Q: A phenylalanine sits on one of the target's strands, its ring available to a binder. The target is a heavy-metal-associated domain-containing protein from Bacteroidota, possibly just one domain of it, and the binder is a nanobody.

Target sequence: MRCLFFILLASSCSLGYCQKNKFDTLFIQTSALCQDCKQRIESSLNNQRGVKYAELDLDTKVAICVYRPAKNTASCLRLAVAKVGYDADDVKAYPEAVLLLPKCCQPGGH

Starting nanobody: QVQLQESGGGLVQPGGSLRLSCAASGTDLSKSSNGWYRQAPGKERELVASIFRAGGTIYAESVEGRFTISRDNVKNTLYLQMNSLKPEDTAMYYCRDWKTRSWGQGTQVTVSS

Here is the predicted structure of the unmutated complex.
């Protein structure tokens, strides 16, 4: 919900979303297991507003996201991963999304 | 033990050039994405340039067209070529290996007349 209506009233325009037009890097520890998991997570993150590039390292299961903090937040990017069925740091995968994953990508898979 | 050692900083006049190096040991930079960051006094550390495992690059708007990131996989070294330097580029410059999240100690770049 919060991420779908990212643009709230400008009355809360403090320095948060009025930040400079800079890039930042975000590291997200995920529950990715396989190449298909990598592709799903990267696709979800690369489709988020303000994300310039995202990649997942299968060795560490960490997604690295280069993004503009003026256009998105770490919380929303973690939610984007959780919504496609993977844990993202302390954010749990949406159970409905886990059930839609191929069996090999579910907990206990390869 | 992962170690990142930056070098090549110094004092330069506006319009000058510097080439920064980041020699890595204990990690293979070619199997990771890497970045150069900078921090001016009183400011937050900011991403300046990044090079991805597949070879793509991203630059901050303030440096695009003037800075070039590159990587020598044989020497396991990350570079930042900085041309047309401005006083606003004055900062401590750091490299970072994104797979290990390791930072170097930094090298100072000072651009002043």
């Amino acid at each position: 919900m919060r991420c779908l209506f990212f643009i709230l009233l400008a009355s809360s325009c403090s320095l948060g979303y009025c930040q400079k037009n800079k890039f930042d890097t975000l590291f997200i520890q995920t529950s990715a297991l396989c190449q298909d998991c990598k592709q799903r997570i990267e696709s979800s993150l690369n489709n988020q507003r303000g994300v310039k590039y995202a990649e997942l390292d299968l060795d560490t299961k960490v997604a690295i996201c280069v993004y503009r903090p003026a256009k998105n937040t770490a919380s929303c990017l973690r939610l984007a991963v959780a919504k496609v069925g993977y844990d993202a740091d302390d954010v749990k995968a949406y159970p409905e999304a886990v059930l839609l994953l191929p069996k090999c990508c579910q907990p206990g898979g390869h | 033990q992962v170690q990142l050692q930056e070098s090549g900083g110094g004092l330069v006049q506006p319009g000058g050039s510097l080439r920064l190096s980041c020699a890595a040991s204990g990690t293979d930079l070619s199997k990771s994405s890497n970045g150069w960051y900078r921090q001016a006094p009183g400011k937050e550390r900011e991403l300046v340039a990044s090079i991805f495992r597949a070879g793509g690059t991203i630059y901050a708007e303030s440096v695009e067209g003037r800075f070039t990131i590159s990587r020598d996989n044989v020497k396991n070294t990350l570079y930042l070529q900085m041309n047309s330097l401005k006083p606003e580029d004055t900062a401590m410059y750091y490299c970072r290996d994104w797979k290990t999240r390791s930072w170097g100690q930094g090298t100072q770049v000072t651009v002043s007349s």

How do they meet?

A: All structures and binding effects here come from computation, not experiment. Numbering runs sequentially along each chain, with no antibody scheme. That ring is the target's Phe27, and the binder's CDR3 rests against it through Arg96, Trp98 and Arg101. CDR2 lies over the target's Tyr53 and Val66, while framework residues reach its Asn21, Lys22, Phe23 and Thr25.

Q: What does K99I do in CDR3?

A: Predicted affinity decreases sharply. The binder's Lys99 lies against the target's Asp57, Asp59 and Thr60, forming salt bridges with both aspartates. Isoleucine keeps only a nonionic contact with Asp57. The binder's Arg53 gains a bridge to Asp57, but that apparently cannot make up for the lost charge.

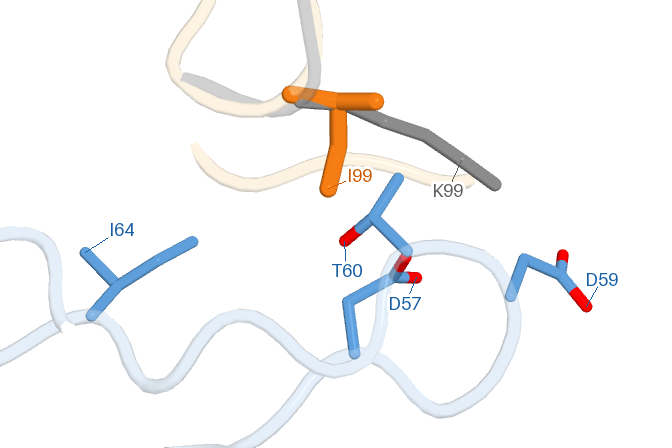
K99I near the target's Asp57, Asp59 and Thr60, with the old side chain gray, the new one orange and target residues blue. Throughout, dashed lines are the polar contacts of just the one model drawn; the text follows the consensus of the predictions, so the two can differ.

Q: And W98E, next door?

A: It comes out far behind in the prediction. The binder's Trp98 covers the target's Thr25, Phe27, Ile64 and Val66, and with glutamate no reliable binding arrangement emerges. This largely nonpolar patch probably makes a poor home for a charge.

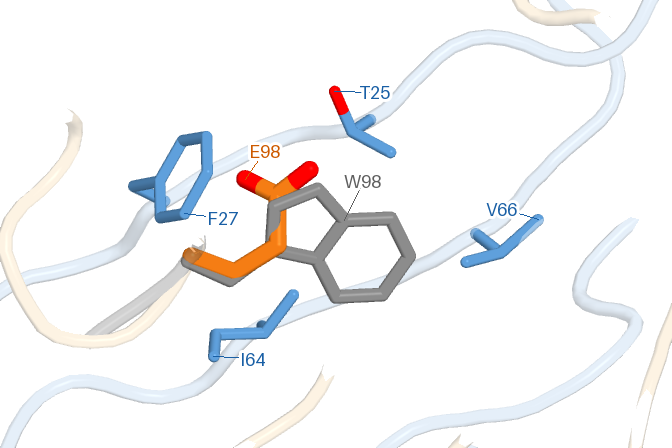
W98E laid onto the earlier design's pose, by the target's Thr25, Phe27, Ile64 and Val66.

Q: How does R101K in CDR3 fare?

A: Computed binding goes down steeply. Both side chains touch the target's Phe27, so the contacts don't explain it. Arginine's flat guanidinium group may suit an aromatic ring better than lysine's amine does.

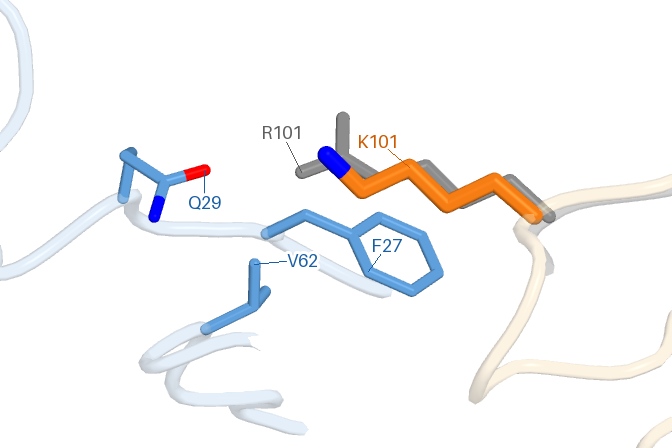
R101K with the target's Phe27, Gln29 and Val62.

Q: What about S33P in CDR1?

A: This design is inferior by the score. Serine's hydrogen bond to the target's Glu55 gives way to proline resting on Glu55 and Ile64. The binder's Arg53 now touches Glu55 but also nears the target's like-charged Lys38, and the binder's Glu61 loses its hydrogen bond to Asn21. Any of these shifts could contribute.

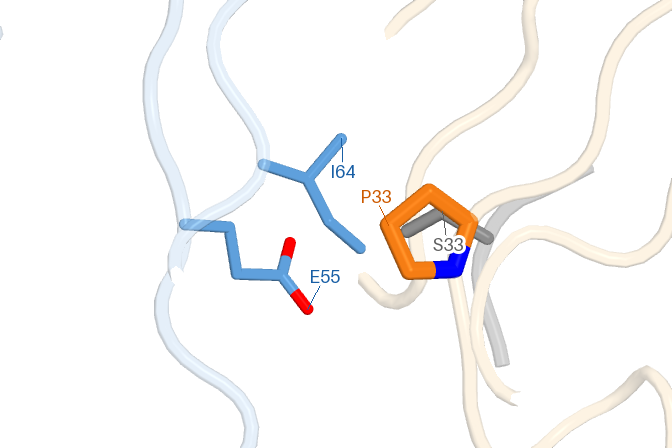
S33P beside the target's Glu55 and Ile64.

Q: And S33I?

A: It is expected to reduce affinity greatly. Where serine bonds to the target's Glu55, isoleucine leaves the complex without a dependable pose. A bulky, branched side chain may not fit.

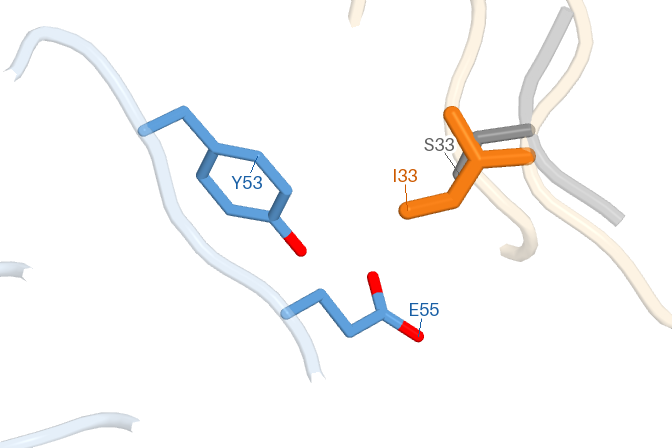
S33I near the target's Tyr53 and Glu55.

Q: What happens with D28T in CDR1?

A: The prediction is essentially unchanged. Neither residue makes lasting contact with the target, and the starting design remains the current lead.

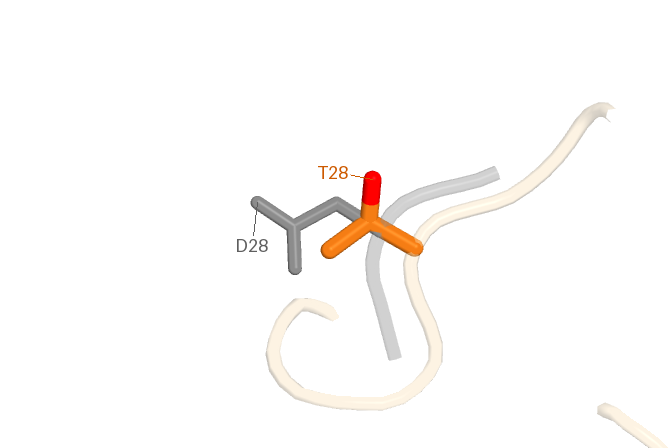
D28T, with no target residue close enough to draw.

Q: What does W98L do?

A: Predicted affinity increases, making this the current lead. Leucine keeps the target's Phe27 and Ile64 but gives up Thr25 and Val66. The binder's Phe52 gains contact with Glu55 and Ile64, and its Arg53 forms a backbone hydrogen bond to Glu55, while Ser33 loses its own. A smaller nonpolar residue may let CDR2 settle closer.

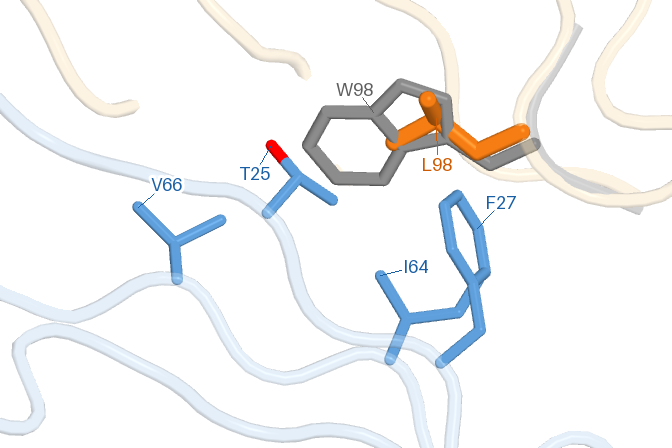
W98L against the target's Thr25, Phe27, Ile64 and Val66.

Q: With Leu98 in place, how does K99S compare?

A: It comes out behind in the prediction. Serine only grazes the target's Asp57, losing both salt bridges and the contact with Thr60. Like isoleucine, it has no charge to offer this acidic spot.

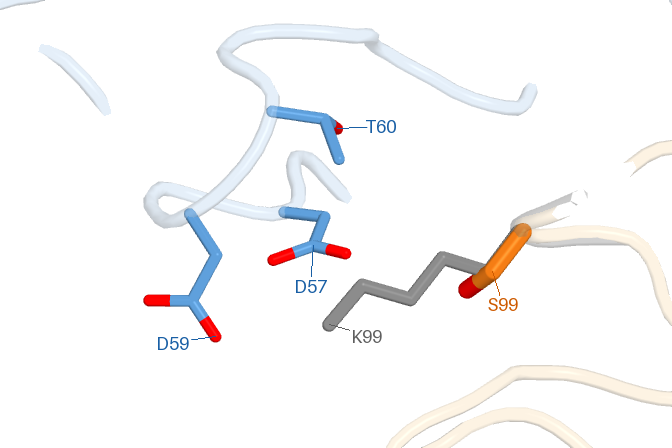
K99S near the target's Asp57, Asp59 and Thr60.

Q: And R101M?

A: The design is markedly inferior by the score. Arginine leans on the target's Phe27, whereas methionine yields no trustworthy pose. Since lysine also falls short, neither a long chain nor a positive charge seems sufficient.

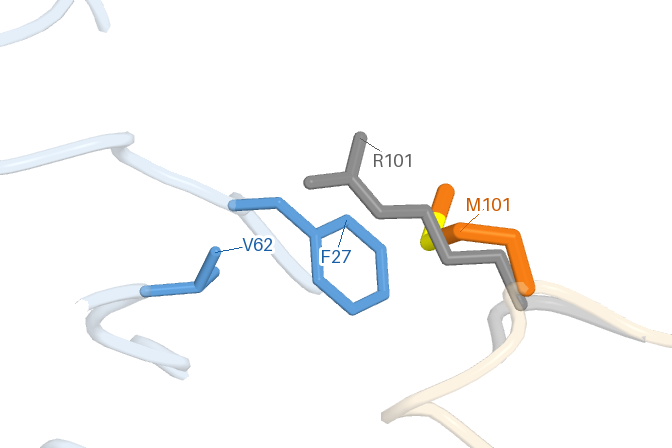
R101M laid onto the earlier design's pose, near the target's Phe27 and Val62.

Q: What about L29F in CDR1?

A: Computed binding goes up, and Phe29 joins Leu98 in the current lead. Neither leucine nor phenylalanine steadily touches the target, so the contacts give no explanation. An effect on the loop's shape is one possibility.

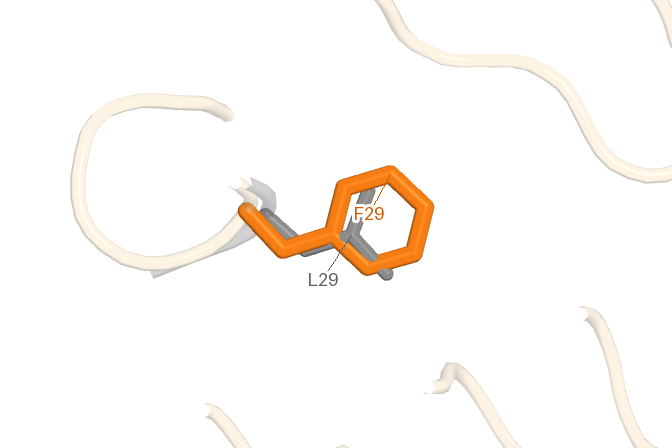
L29F, with no target residue within drawing range.

Q: How does S33Q fare?

A: Predicted affinity falls a long way. Serine now just brushes the target's Glu55 and Ile64. Glutamine presses on Ile64, while the binder's Phe52 loses that contact and its Arg53 loses a salt bridge to Asp59. All three replacements are larger than serine, which suggests space is tight.

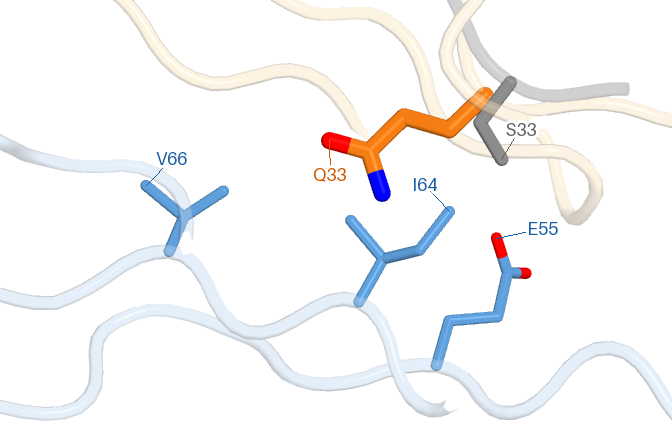
S33Q among the target's Glu55, Ile64 and Val66.

Q: What does G56K do in CDR2?

A: This swap is expected to enhance affinity, and it is added to the current lead. Glycine has no stable target contact, while lysine lies against the target's Tyr53. Its long chain and charged tip plausibly suit the ring, even though the binder's Ile58 loses contact with Val66.

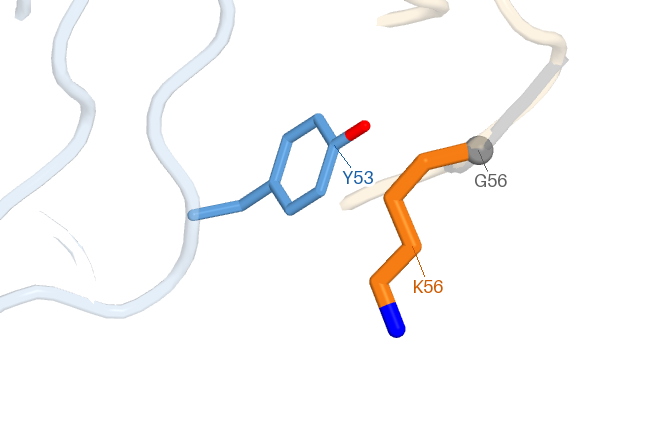
G56K beside the target's Tyr53.

Q: And R53K, in the same loop?

A: Computed binding stays about level, so Arg53 remains. Lysine keeps the backbone hydrogen bond to the target's Glu55 and the salt bridge to Asp59, but not the bridge to Asp57. The binder's Lys99 also sits less snugly against both aspartates. Either positive residue appears adequate at 53.

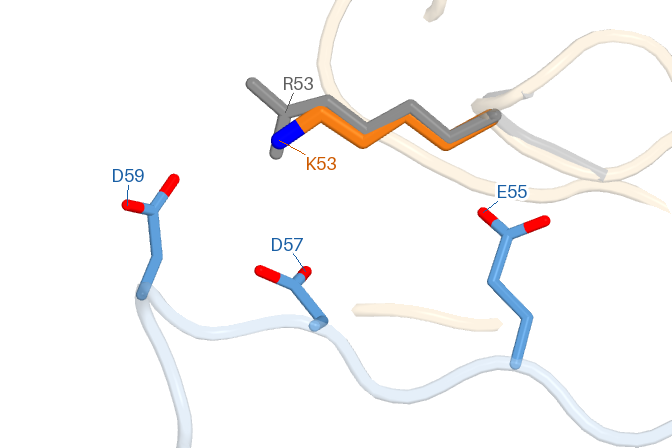
R53K with the target's Glu55, Asp57 and Asp59.

Q: What about S50G in CDR2?

A: It ties in the prediction and is not kept. Serine's faint contact with the target's Val66 disappears. The binder's Glu44 replaces its Glu46 in bridging to Lys22, its Ile58 trades Tyr53 for Val66, and its Lys99 packs less against Asp57. These shifts may roughly cancel.

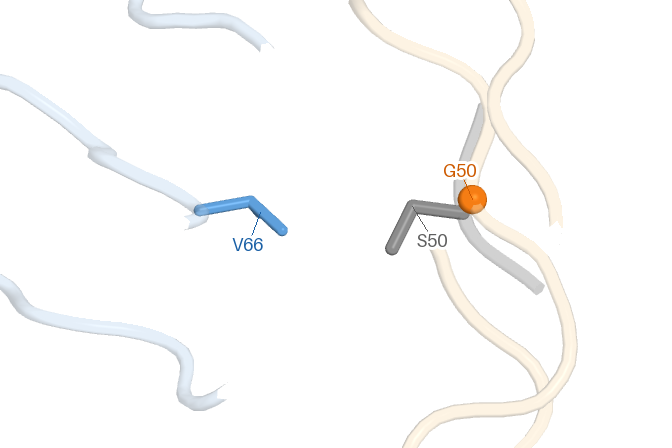
S50G near the target's Val66.

Q: How does L98F compare?

A: Predicted affinity hardly moves. Phenylalanine adds the target's Thr25 to leucine's contacts with Phe27 and Ile64. The binder's Glu61 gains a salt bridge to the target's Arg68, while its Lys99 loosens against Asp57. More contact brings no clear advantage.

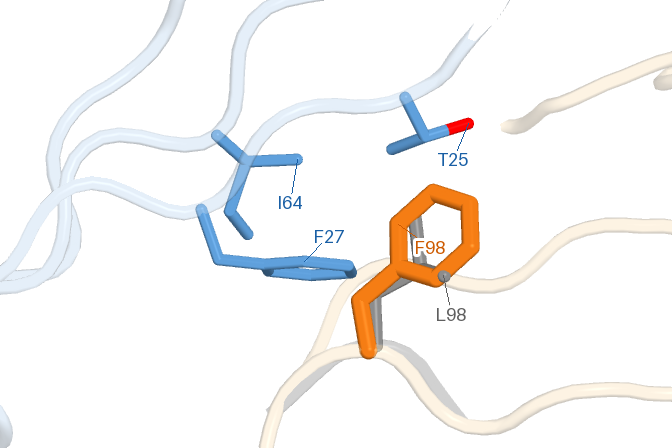
L98F against the target's Thr25, Phe27 and Ile64.

Q: And L98Y?

A: It is about equal by the score, so Leu98 stays. Tyrosine likewise reaches the target's Thr25, Phe27 and Ile64, and the binder's Lys99 again loses packing on Asp57. The patch seems to accept a single ring, with or without a hydroxyl.

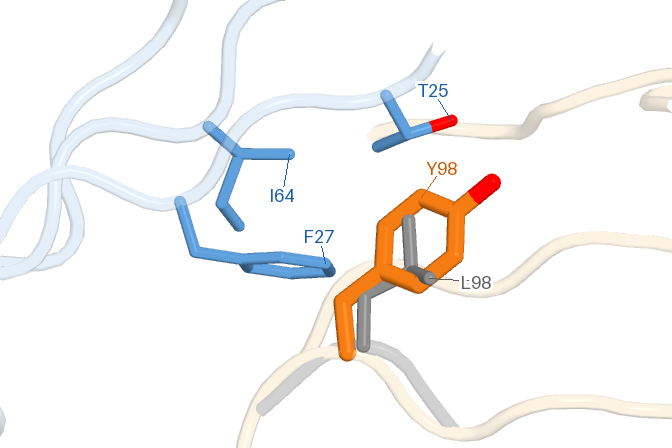
L98Y against the target's Thr25, Phe27 and Ile64.

Q: What happens with L98K?

A: Computed binding drops heavily. Leucine's contacts with the target's Phe27 and Ile64 give way to a complex that cannot be placed with confidence. Together with glutamate, this suggests the patch resists charge of either sign.

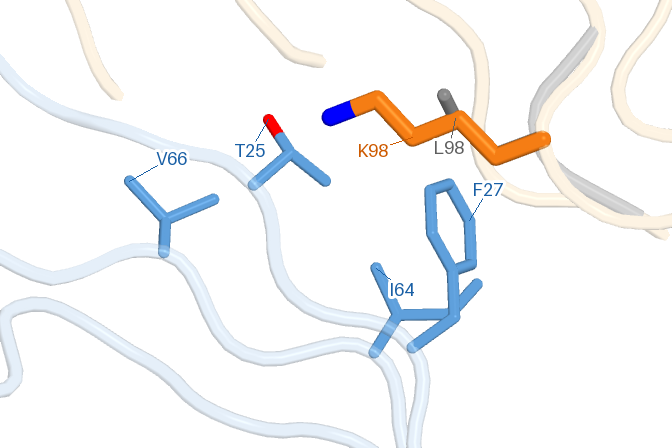
L98K laid onto the earlier design's pose, by the target's Thr25, Phe27, Ile64 and Val66.

Q: What does A54P do in CDR2?

A: It is expected to reduce affinity. Alanine's backbone forms a hydrogen bond with the target's Glu55, whereas proline only skims Tyr53 and Glu55. Proline has no backbone NH to donate, a likely cause. The binder's Ser33 regains its bond to Glu55, but its Arg53 loses the bridge to Asp59.

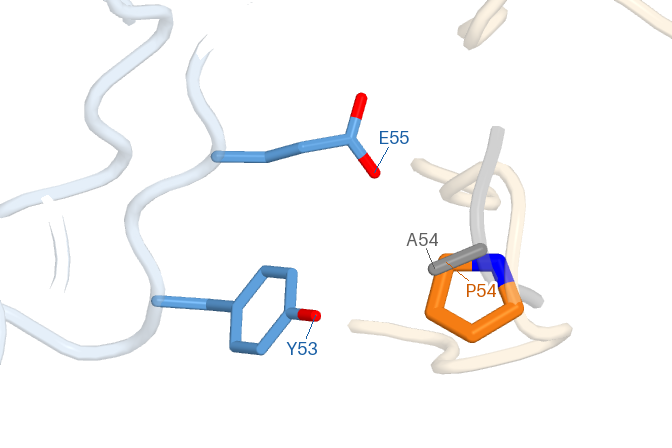
A54P near the target's Tyr53 and Glu55.

Q: Which design is best overall?

A: The one carrying W98L, L29F and G56K. It is far superior to the start by the score, and its interface is predicted with confidence.

Final nanobody: QVQLQESGGGLVQPGGSLRLSCAASGTDFSKSSNGWYRQAPGKERELVASIFRAGKTIYAESVEGRFTISRDNVKNTLYLQMNSLKPEDTAMYYCRDLKTRSWGQGTQVTVSS

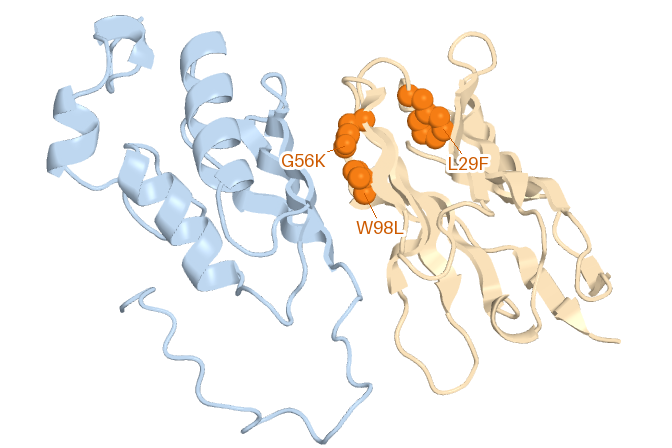
The final complex, with the target pale blue, the binder pale orange and side chains that differ from the start as orange spheres.

Q: What does this target want from a binder?

A: Over the target's Phe27 and Ile64, the predictions favor an uncharged, hydrophobic residue at binder position 98: leucine, phenylalanine or tyrosine, ahead of tryptophan. Beside Phe27, they favor arginine at 101. The target's acidic Asp57 and Asp59 pair with lysine at 99 and either arginine or lysine at 53, while its Glu55 takes backbone hydrogen bonds from 53 and 54. Lysine at 56 suits the target's Tyr53, and phenylalanine is preferred at 29 despite making no steady contact.

The binder's Tyr37, Glu46, Leu47, Phe52, Ile58, Glu61 and Arg96 also carry the modelled interface, though no swap tests them. The predictions argue against charge at 98, losing the charge at 99, replacing Arg101, enlarging Ser33 and placing proline at 54.